The surface this nanobody covers on its target, a bacterial plasmid stabilization protein, runs from a helix near the N-terminus, across neighboring strands, to the C-terminal region. Every structure and binding outcome here is a computed prediction, with no affinity measurement behind it.

The target: MVQIKWLKSAKNDLKEIYDFVSLDSKRYAKFQIEKIQNKTEILKTGNIVGKKVSELDDENIREIFEGNYRIIYRIVSPEEIHIILIHHGARNLHNRAK

The starting nanobody: QVQLQESGGGLVQAGDSLRLSCAASGRTIFEYTMGWFRQAPGKEREFVAASGLKTYYADSVKGRFTISRNNAKNTVYLQMNSLKPEDTAVYYCVARRGSFLLYPGRPERYDYWGQGTQVTVSS

Co-folded model of the target and the binder:
């Protein structure tokens, strides 16, 4: 059974996503966060189910998707993975800086 | 945990280019939103640029400045072209863990700050 560790970077991303979606609906924000968390359970099987990320040339950095959210993880060992980032693939955060 | 060191500042003439570097240590920058703020004498800190999985620029520098990163060297860059006297400031490298950061232009969103490097643009 593969152990899943959520790094601070991914926990921060979940909180930012929750806060963003909560602008419209706190109930839906909670639901979305739970779907993202539940999706990572497929990684416990030990099978390599994710694809390499396009931003890096690293065989051990992989992604899976929950809707439009990329769940980026690192294969640390055969028994351990780290969830390192959660990213909205189509979302442009530039508009939020204004 | 992450430590940031800027370099590449200096005195240049209006219209010149300058490239700032920010070497990070302690953690890989891939896990961070990295950015640049600047502060001119007597003014508040001003957002310049940020880079996570996407990039963001202040309107005052868009088209002139380019933020980039080299994950293998654990280094972030700010390429500054067509410099103007109003670009004169201390430039700070900044970092926050994560890639999905609301309000990247707010200085309080960033937990780690470098020491700063002076850029002076004379006419």
């Amino acid at each position: 059974m593969v152990q899943i560790k959520w790094l601070k970077s991914a926990k921060n991303d979940l909180k930012e996503i929750y806060d963003f979606v909560s602008l419209d609906s706190k109930r839906y924000a909670k639901f979305q966060i739970e779907k993202i968390q539940n999706k990572t359970e497929i990684l416990k099987t030990g099978n390599i189910v994710g694809k390499k990320v396009s931003e890096l040339d690293d065989e051990n950095i992989r992604e899976i998707f929950e809707g439009n959210y990329r769940i980026i993880y690192r294969i640390v060992s055969p028994e351990e993975i780290h969830i390192i980032l959660i990213h909205h693939g189509a979302r442009n955060l530039h508009n939020r800086a204004k | 945990q992450v430590q940031l060191q800027e370099s590449g500042g200096g005195l240049v003439q209006a219209g010149d280019s300058l490239r700032l570097s920010c070497a990070a240590s302690g953690r890989t920058i891939f896990e961070y939103t990295m950015g640049w703020f600047r502060q001119a004498p007597g003014k508040e800190r001003e957002f310049v640029a940020a880079s996570g999985l996407k990039t963001y620029y202040a309107d005052s520098v868009k088209g002139r400045f380019t933020i980039s990163r080299n994950n293998a060297k654990n280094t972030v860059y700010l390429q500054m072209n067509s410099l103007k006297p109003e670009d004169t400031a201390v430039y700070y490298c900044v970092a926050r863990r994560g890639s999905f950061l609301l309000y990247p232009g707010r200085p309080e969103r960033y937990d780690y700050w470098g020491q700063g490097t002076q850029v002076t643009v004379s006419s």

Numbering is sequential along each chain, with no antibody scheme applied. All substitutions are in the binder, and each mutant is built on and compared with the incumbent, the best design so far.

Q: Does F30Y/G98D/L102T improve predicted binding?

A: No, it falls sharply. In the incumbent, CDR1's Phe30 rests on the target's hydrophobic Leu56, Ile72, Ile84 and Leu85. In CDR3, Gly98 lies near target Asp13, and Leu102 meets Asp19 and Phe20. The mutant cannot be placed reliably. An aspartate beside Asp13 may be repelled, but any of the substitutions could be responsible.

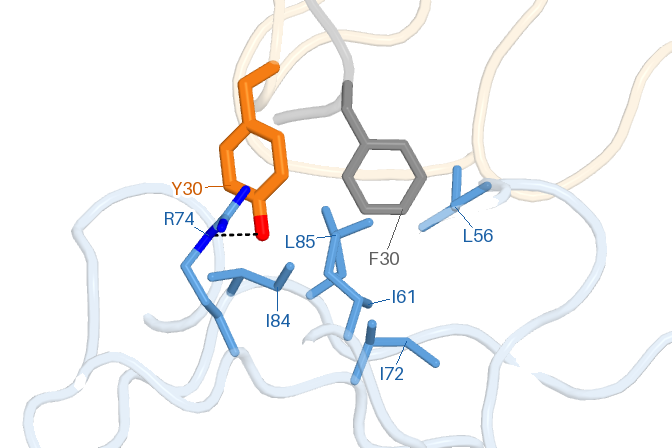
F30Y, with the old side chain gray, the new one orange, and target residues including Leu56, Ile72 and Leu85 blue. The close-ups each come from a single predicted structure, whose polar contacts are dashed; only those that persist from model to model count as bonds in the text.

Q: Is modelled binding worse or better with R97Y/L101F?

A: Much worse. CDR3's Arg97 lies against target Lys8 and Ser9, its backbone hydrogen-bonded to Asn12, while Leu101 only grazes Glu16. With both made aromatic, no dependable complex emerges to show why.

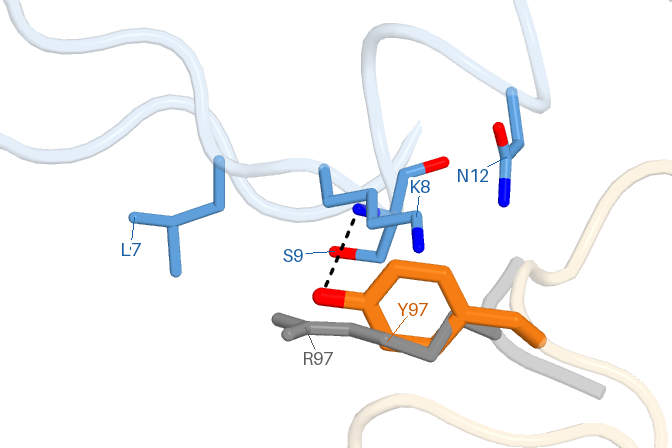
R97Y beside target Lys8, Ser9 and Asn12.

Q: In a word or two, what is the predicted effect of E31V/L101F/Y103G?

A: Strongly negative. Valine cannot keep the salt bridge from CDR1's Glu31 to target Arg74, and glycine may loosen CDR3, although Tyr103 has no lasting target contact. The mutant's position is uncertain, so both explanations are guesses.

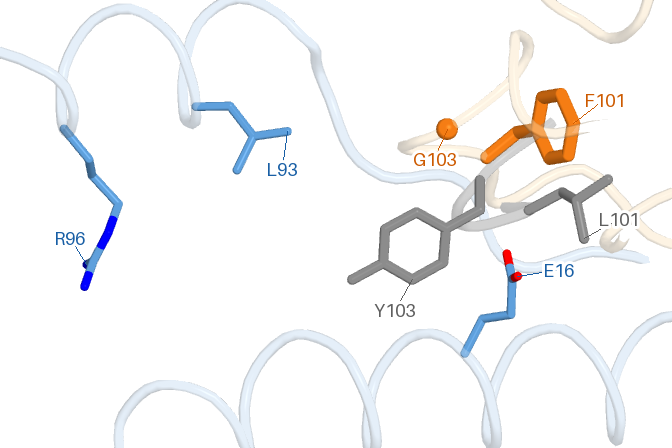
L101F and Y103G near target Glu16, Leu93 and Arg96.

Q: Would you expect F30V/R96K to make the binder stick better?

A: Yes, predicted binding improves, and this becomes the incumbent. CDR3's Lys96 keeps the arginine's salt bridge to target Glu16. Val30 only brushes the hydrophobic patch that phenylalanine covered, while CDR2's Leu53 gains target Leu56, Ile72 and Leu85. The smaller residue may let Leu53 settle in, though neither substitution is tested alone.

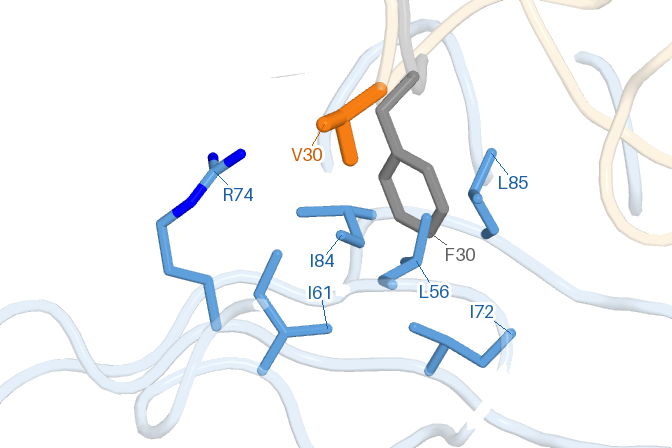
F30V at target Leu56, Ile72, Ile84 and Leu85.

Q: Does L101F alone raise predicted binding?

A: No, it stays about the same, and the incumbent stands. The ring reaches target Glu16, where leucine has no stable contact, but binder Leu102 loses target Ala97. Phenylalanine is tolerated here, so it is unlikely to explain the earlier losses by itself.

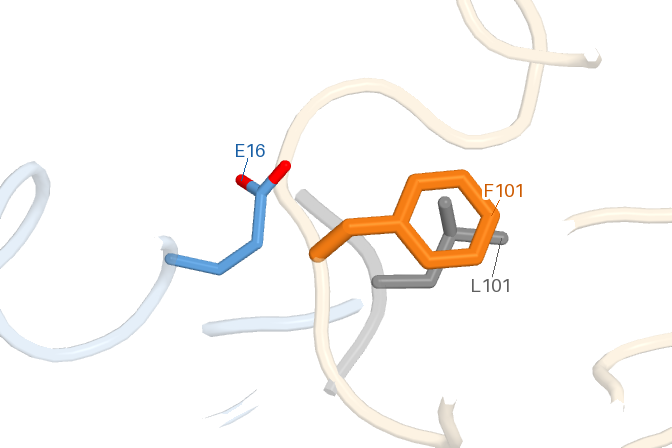
L101F next to target Glu16.

Q: Is computed binding worse or better with S99W/L101D?

A: Far worse, with no trustworthy placement. CDR3's Ser99 hydrogen-bonds to target Asp13 and the backbone of Ile86, and touches Leu85. Tryptophan probably cannot fit this small polar site, and Asp101 may also suffer near the acidic helix.

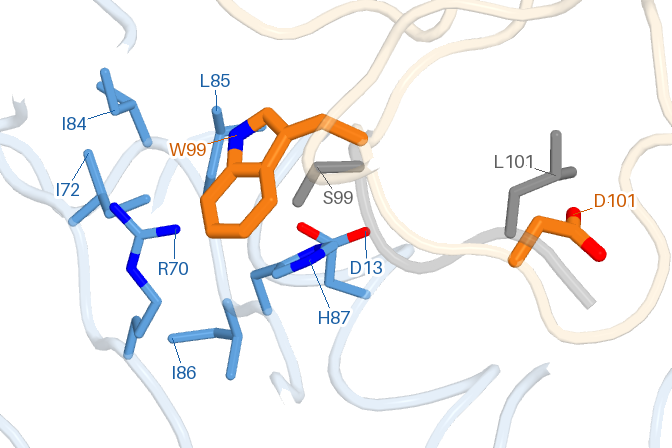
S99W/L101D laid onto the incumbent's pose, with target Asp13, Leu85, Ile86 and His87.

Q: What is the predicted effect of K54E?

A: Positive, and it joins the incumbent. This CDR2 position touches target His87 before and after, and binder Ser99 gains a side-chain hydrogen bond to that histidine. Target Arg91 is nearby, so a negative charge plausibly suits the area better than a positive one.

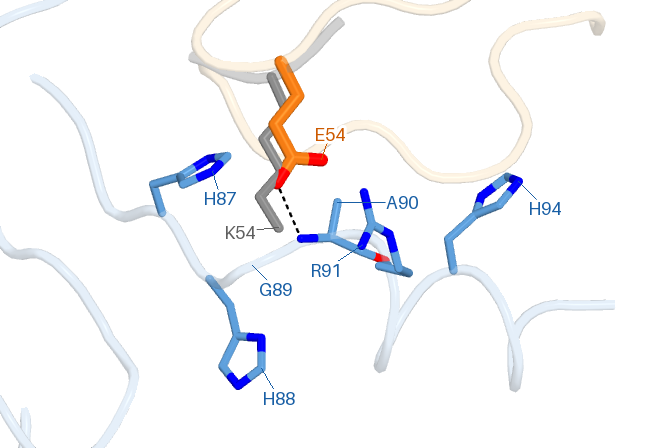
K54E near target His87, Arg91 and His94.

Q: In your view, does F100Y help the modelled binder hold on?

A: No, predicted binding weakens. CDR3's Phe100 sits among target Asp13, Glu16, Ile17, Phe20 and Leu93. Tyrosine reaches His87 and hydrogen-bonds to the backbone of His88, but gives up Phe20. The hydroxyl seems to draw the ring away from hydrophobic packing worth more than the new bond.

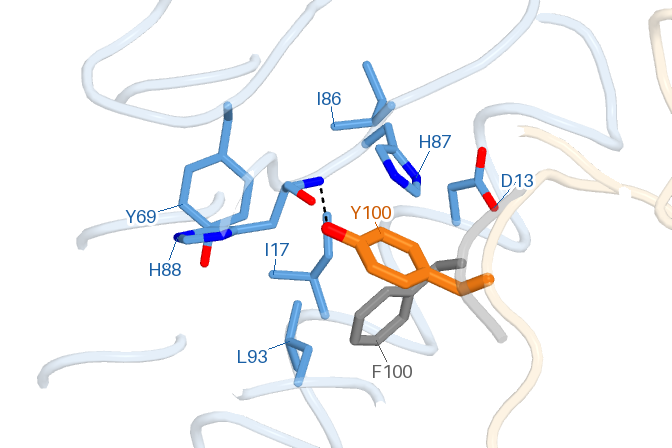
F100Y among target Ile17, His87, His88 and Leu93.

Q: Does L53A/Y56T/Y103Q strengthen predicted binding?

A: No, it drops. Ala53 keeps target His87 but loses Leu56, Ile72 and Leu85. Gln103 lets go of target Ala97 and Lys98, and binder Lys96 loses its salt bridge. CDR2's position 56 has no lasting contact either way. Lost packing is a likely cost, though it cannot be assigned to one substitution.

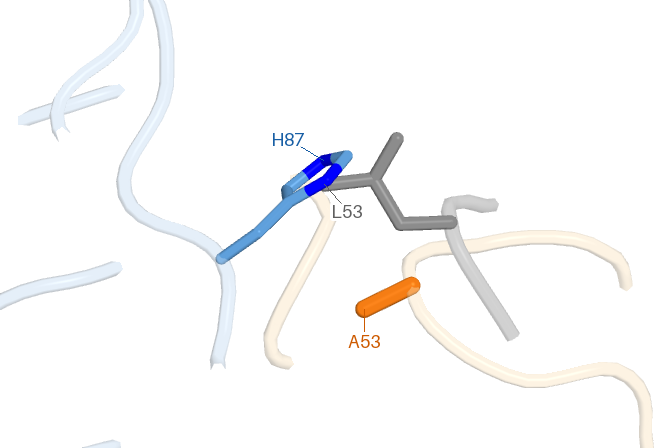
L53A by target His87, with the old binder laid onto the new pose.

Q: Is predicted binding worse or better with L53F/R106Q?

A: Worse. Phe53 keeps leucine's partners and adds target Glu55, but binder Ser99 loses its hydrogen bond to His87. In CDR3, Gln106 drops a faint contact with target Lys98. The bulkier ring may disturb the fit around His87, though it is not tested alone.

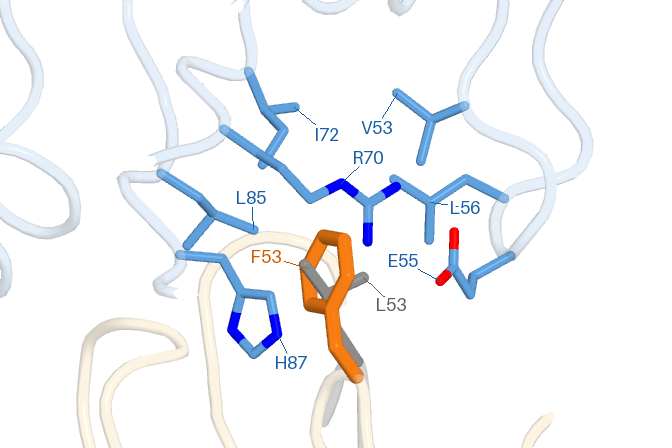
L53F against target Glu55, Leu56, Ile72, Leu85 and His87.

Q: What does G98Q do to computed binding, in brief?

A: It does great harm. Gly98 makes only glancing contact with target Ser9, Asp13 and Leu85, yet glutamine leaves the binder without a credible position. Perhaps there is no room for a side chain, or the loop needs a bend that glycine allows.

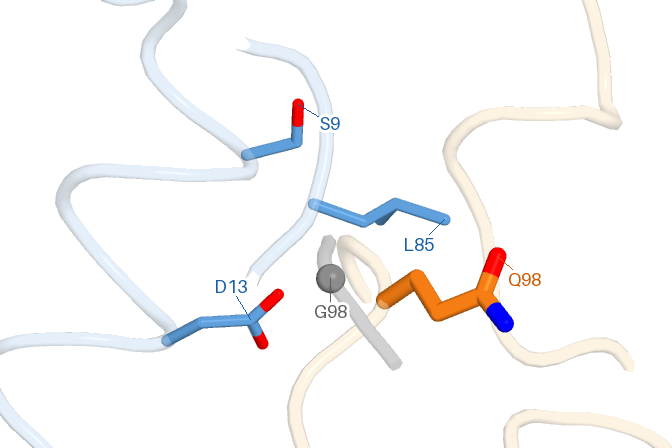
G98Q laid onto the incumbent's pose, near target Ser9, Asp13 and Leu85.

Q: Would you expect the milder S99N to improve the grip?

A: No, predicted binding declines. Asn99 keeps the bonds involving its own backbone and that of target Ile86, but loses serine's side-chain bonds to Asp13 and His87 and its contact with Leu85. Polarity alone seems insufficient, as the site appears sized for serine.

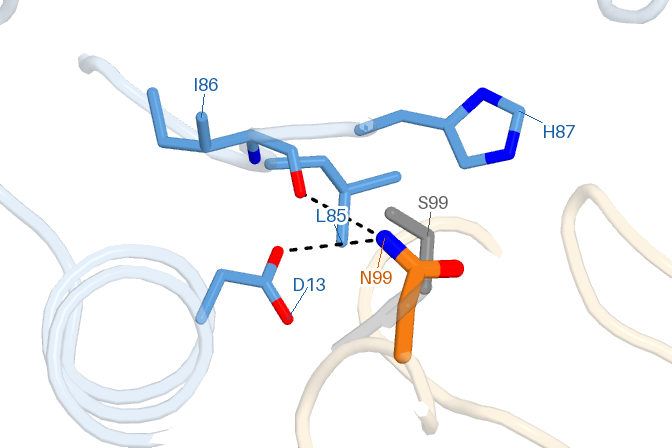
S99N with target Asp13, Leu85, Ile86 and His87.

Q: Does E54Y/K96Q/R106I improve modelled binding?

A: No, it falls steeply, and no reliable complex forms. The mutant removes the acid beside target His87, the charge that pairs with Glu16, and the arginine skimming Lys98. Lost charge complementarity is plausible, but the effects cannot be separated.

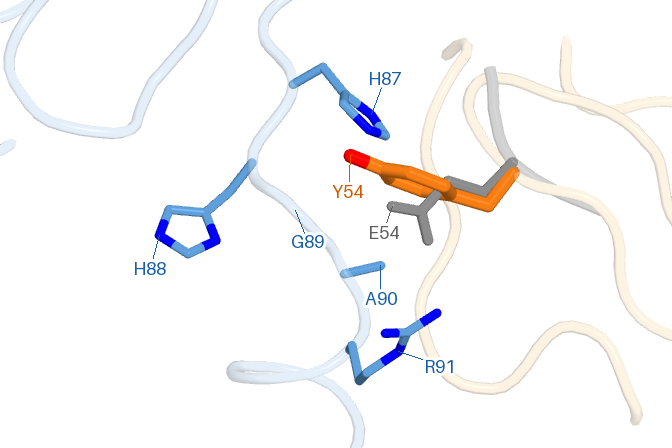
E54Y laid onto the incumbent's pose, by target His87 and Arg91.

Q: Is predicted binding worse or better with R97Q?

A: Neither, and the incumbent stays. Glutamine still touches target Lys8 and removes the like charge beside it, but the backbone hydrogen bond to Asn12 disappears. The gain and loss may cancel.

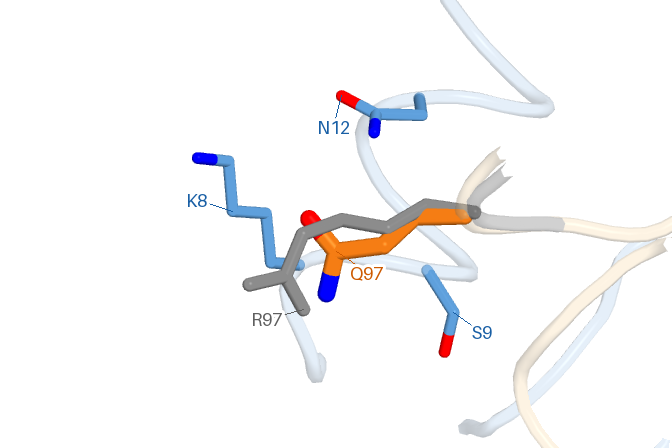
R97Q beside target Lys8, Ser9 and Asn12.

Q: In short, what is the predicted effect of G98L?

A: Strongly negative. Leucine reaches target Leu56 and Leu85, but the binder shifts, breaking Lys96's salt bridge to target Glu16 and Arg97's contact with Lys8. With polar and hydrophobic replacements both costly, glycine's small size or flexibility probably matters.

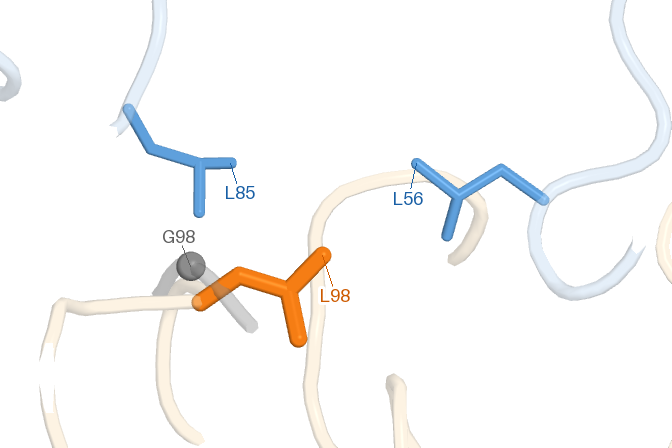
G98L by target Leu56 and Leu85, with the old binder laid onto the new pose.

Q: Would you count on L53H to tighten the modelled complex?

A: No, predicted binding is far worse. His53 touches target His87 and His88 but abandons Leu56, Ile72 and Leu85, and binder Lys96 again loses its salt bridge. This single substitution suggests that the patch needs a hydrophobic partner.

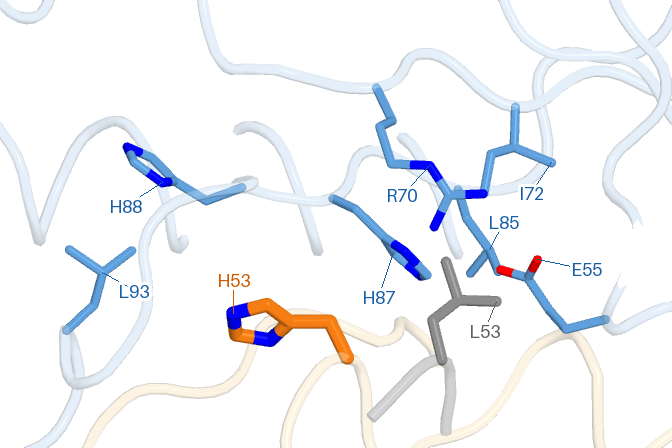
L53H near target Ile72, Leu85, His87 and His88.

Q: Does R97W/F100G/L101F increase predicted binding?

A: Yes, and it becomes the incumbent. Trp97 lies across target Lys8, Ser9 and Asn12, keeping the backbone bond without the charge repulsion. Gly100 gives up the ring's packing, but Phe101 now meets target Ile17, His87 and His88, its backbone bonding to His94, and Leu102 gains Glu16 and Ile17. CDR3 appears to repack into the vacated space. L101F was neutral alone, so any benefit from it probably depends on its neighbors.

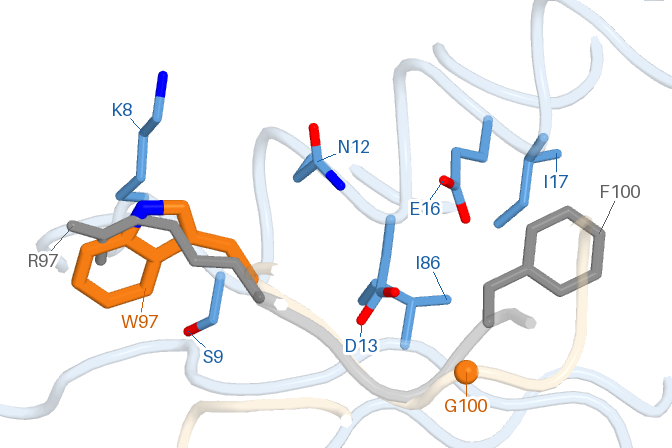
F100G and R97W along target Lys8, Asn12, Asp13 and Ile17.

Q: Is computed binding worse or better with Y56M/L102Y?

A: Worse. Met56 keeps tyrosine's contact with target His94. Tyr102 retains Glu16 and Phe20 but loses Ile17 and Ala97, while binder Pro104 and Gly105 release His94 and Lys98 on the target. The larger ring may unsettle the loop, though Met56 could contribute.

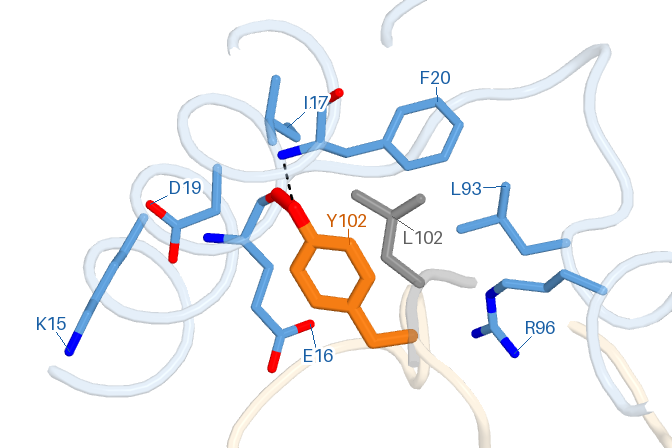
L102Y by target Glu16, Ile17 and Phe20.

Q: Briefly, what is the predicted effect of L53F/W97Y/G100H?

A: Very negative. Phe53 adds target Val53 and Leu85, but Tyr97 loses Asn12 and His100 finds no stable partner. Binder Glu54 loses its bond to target His87, and Leu102 leaves Ile17. The added bulk may disrupt the repacked interface, with no single culprit identified.

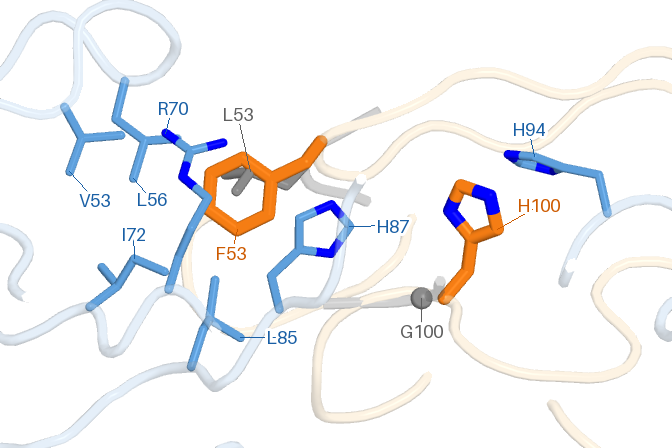
L53F and G100H with target Leu56, Ile72, His87 and His94.

The best design overall carries F30V/K54E/R96K/R97W/F100G/L101F. It has a confidently modelled interface and is predicted to bind far better than the start.

Its sequence: QVQLQESGGGLVQAGDSLRLSCAASGRTIVEYTMGWFRQAPGKEREFVAASGLETYYADSVKGRFTISRNNAKNTVYLQMNSLKPEDTAVYYCVAKWGSGFLYPGRPERYDYWGQGTQVTVSS

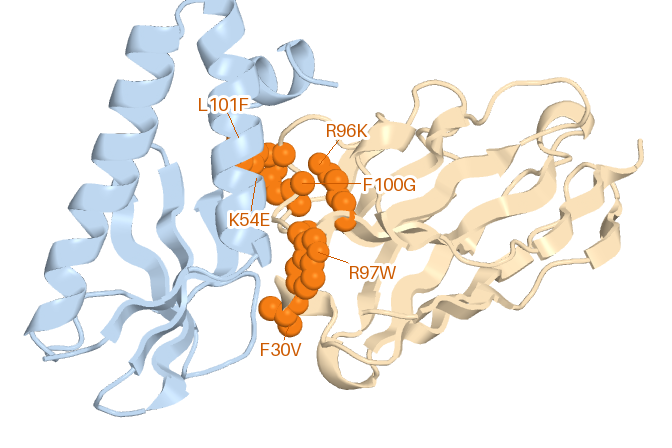
The final complex, target pale blue and binder pale orange, with side chains that differ from the start as orange spheres.

What does this target want from a binder? The predictions favor an interface carried mainly by CDR3. Gly98 leaves room, and Ser99 hydrogen-bonds to target Asp13 and Ile86. Trp97 covers target Lys8, Ser9 and Asn12, while Phe101 and Leu102 supply hydrophobic surface around Ile17, in an arrangement favored together with Gly100. Binder residues 103 to 105 hold the target's C-terminal end.

Outside CDR3, the predictions favor a medium-sized hydrophobic residue, Leu53, against target Leu56 and Ile72, and an acid, Glu54, at His87. Salt bridges complete the fit: binder Lys96 and Arg109 pair with target Glu16, and binder Glu31 with target Arg74.

They disfavor a side chain at binder position 98, anything larger than serine at 99, histidine at 53 and tyrosine at 100. Shrinking or enlarging Leu53 and replacing Leu102 also fare poorly, though only alongside other substitutions. In these models, an added contact is seldom worth disturbing the packing and hydrogen bonds already in place.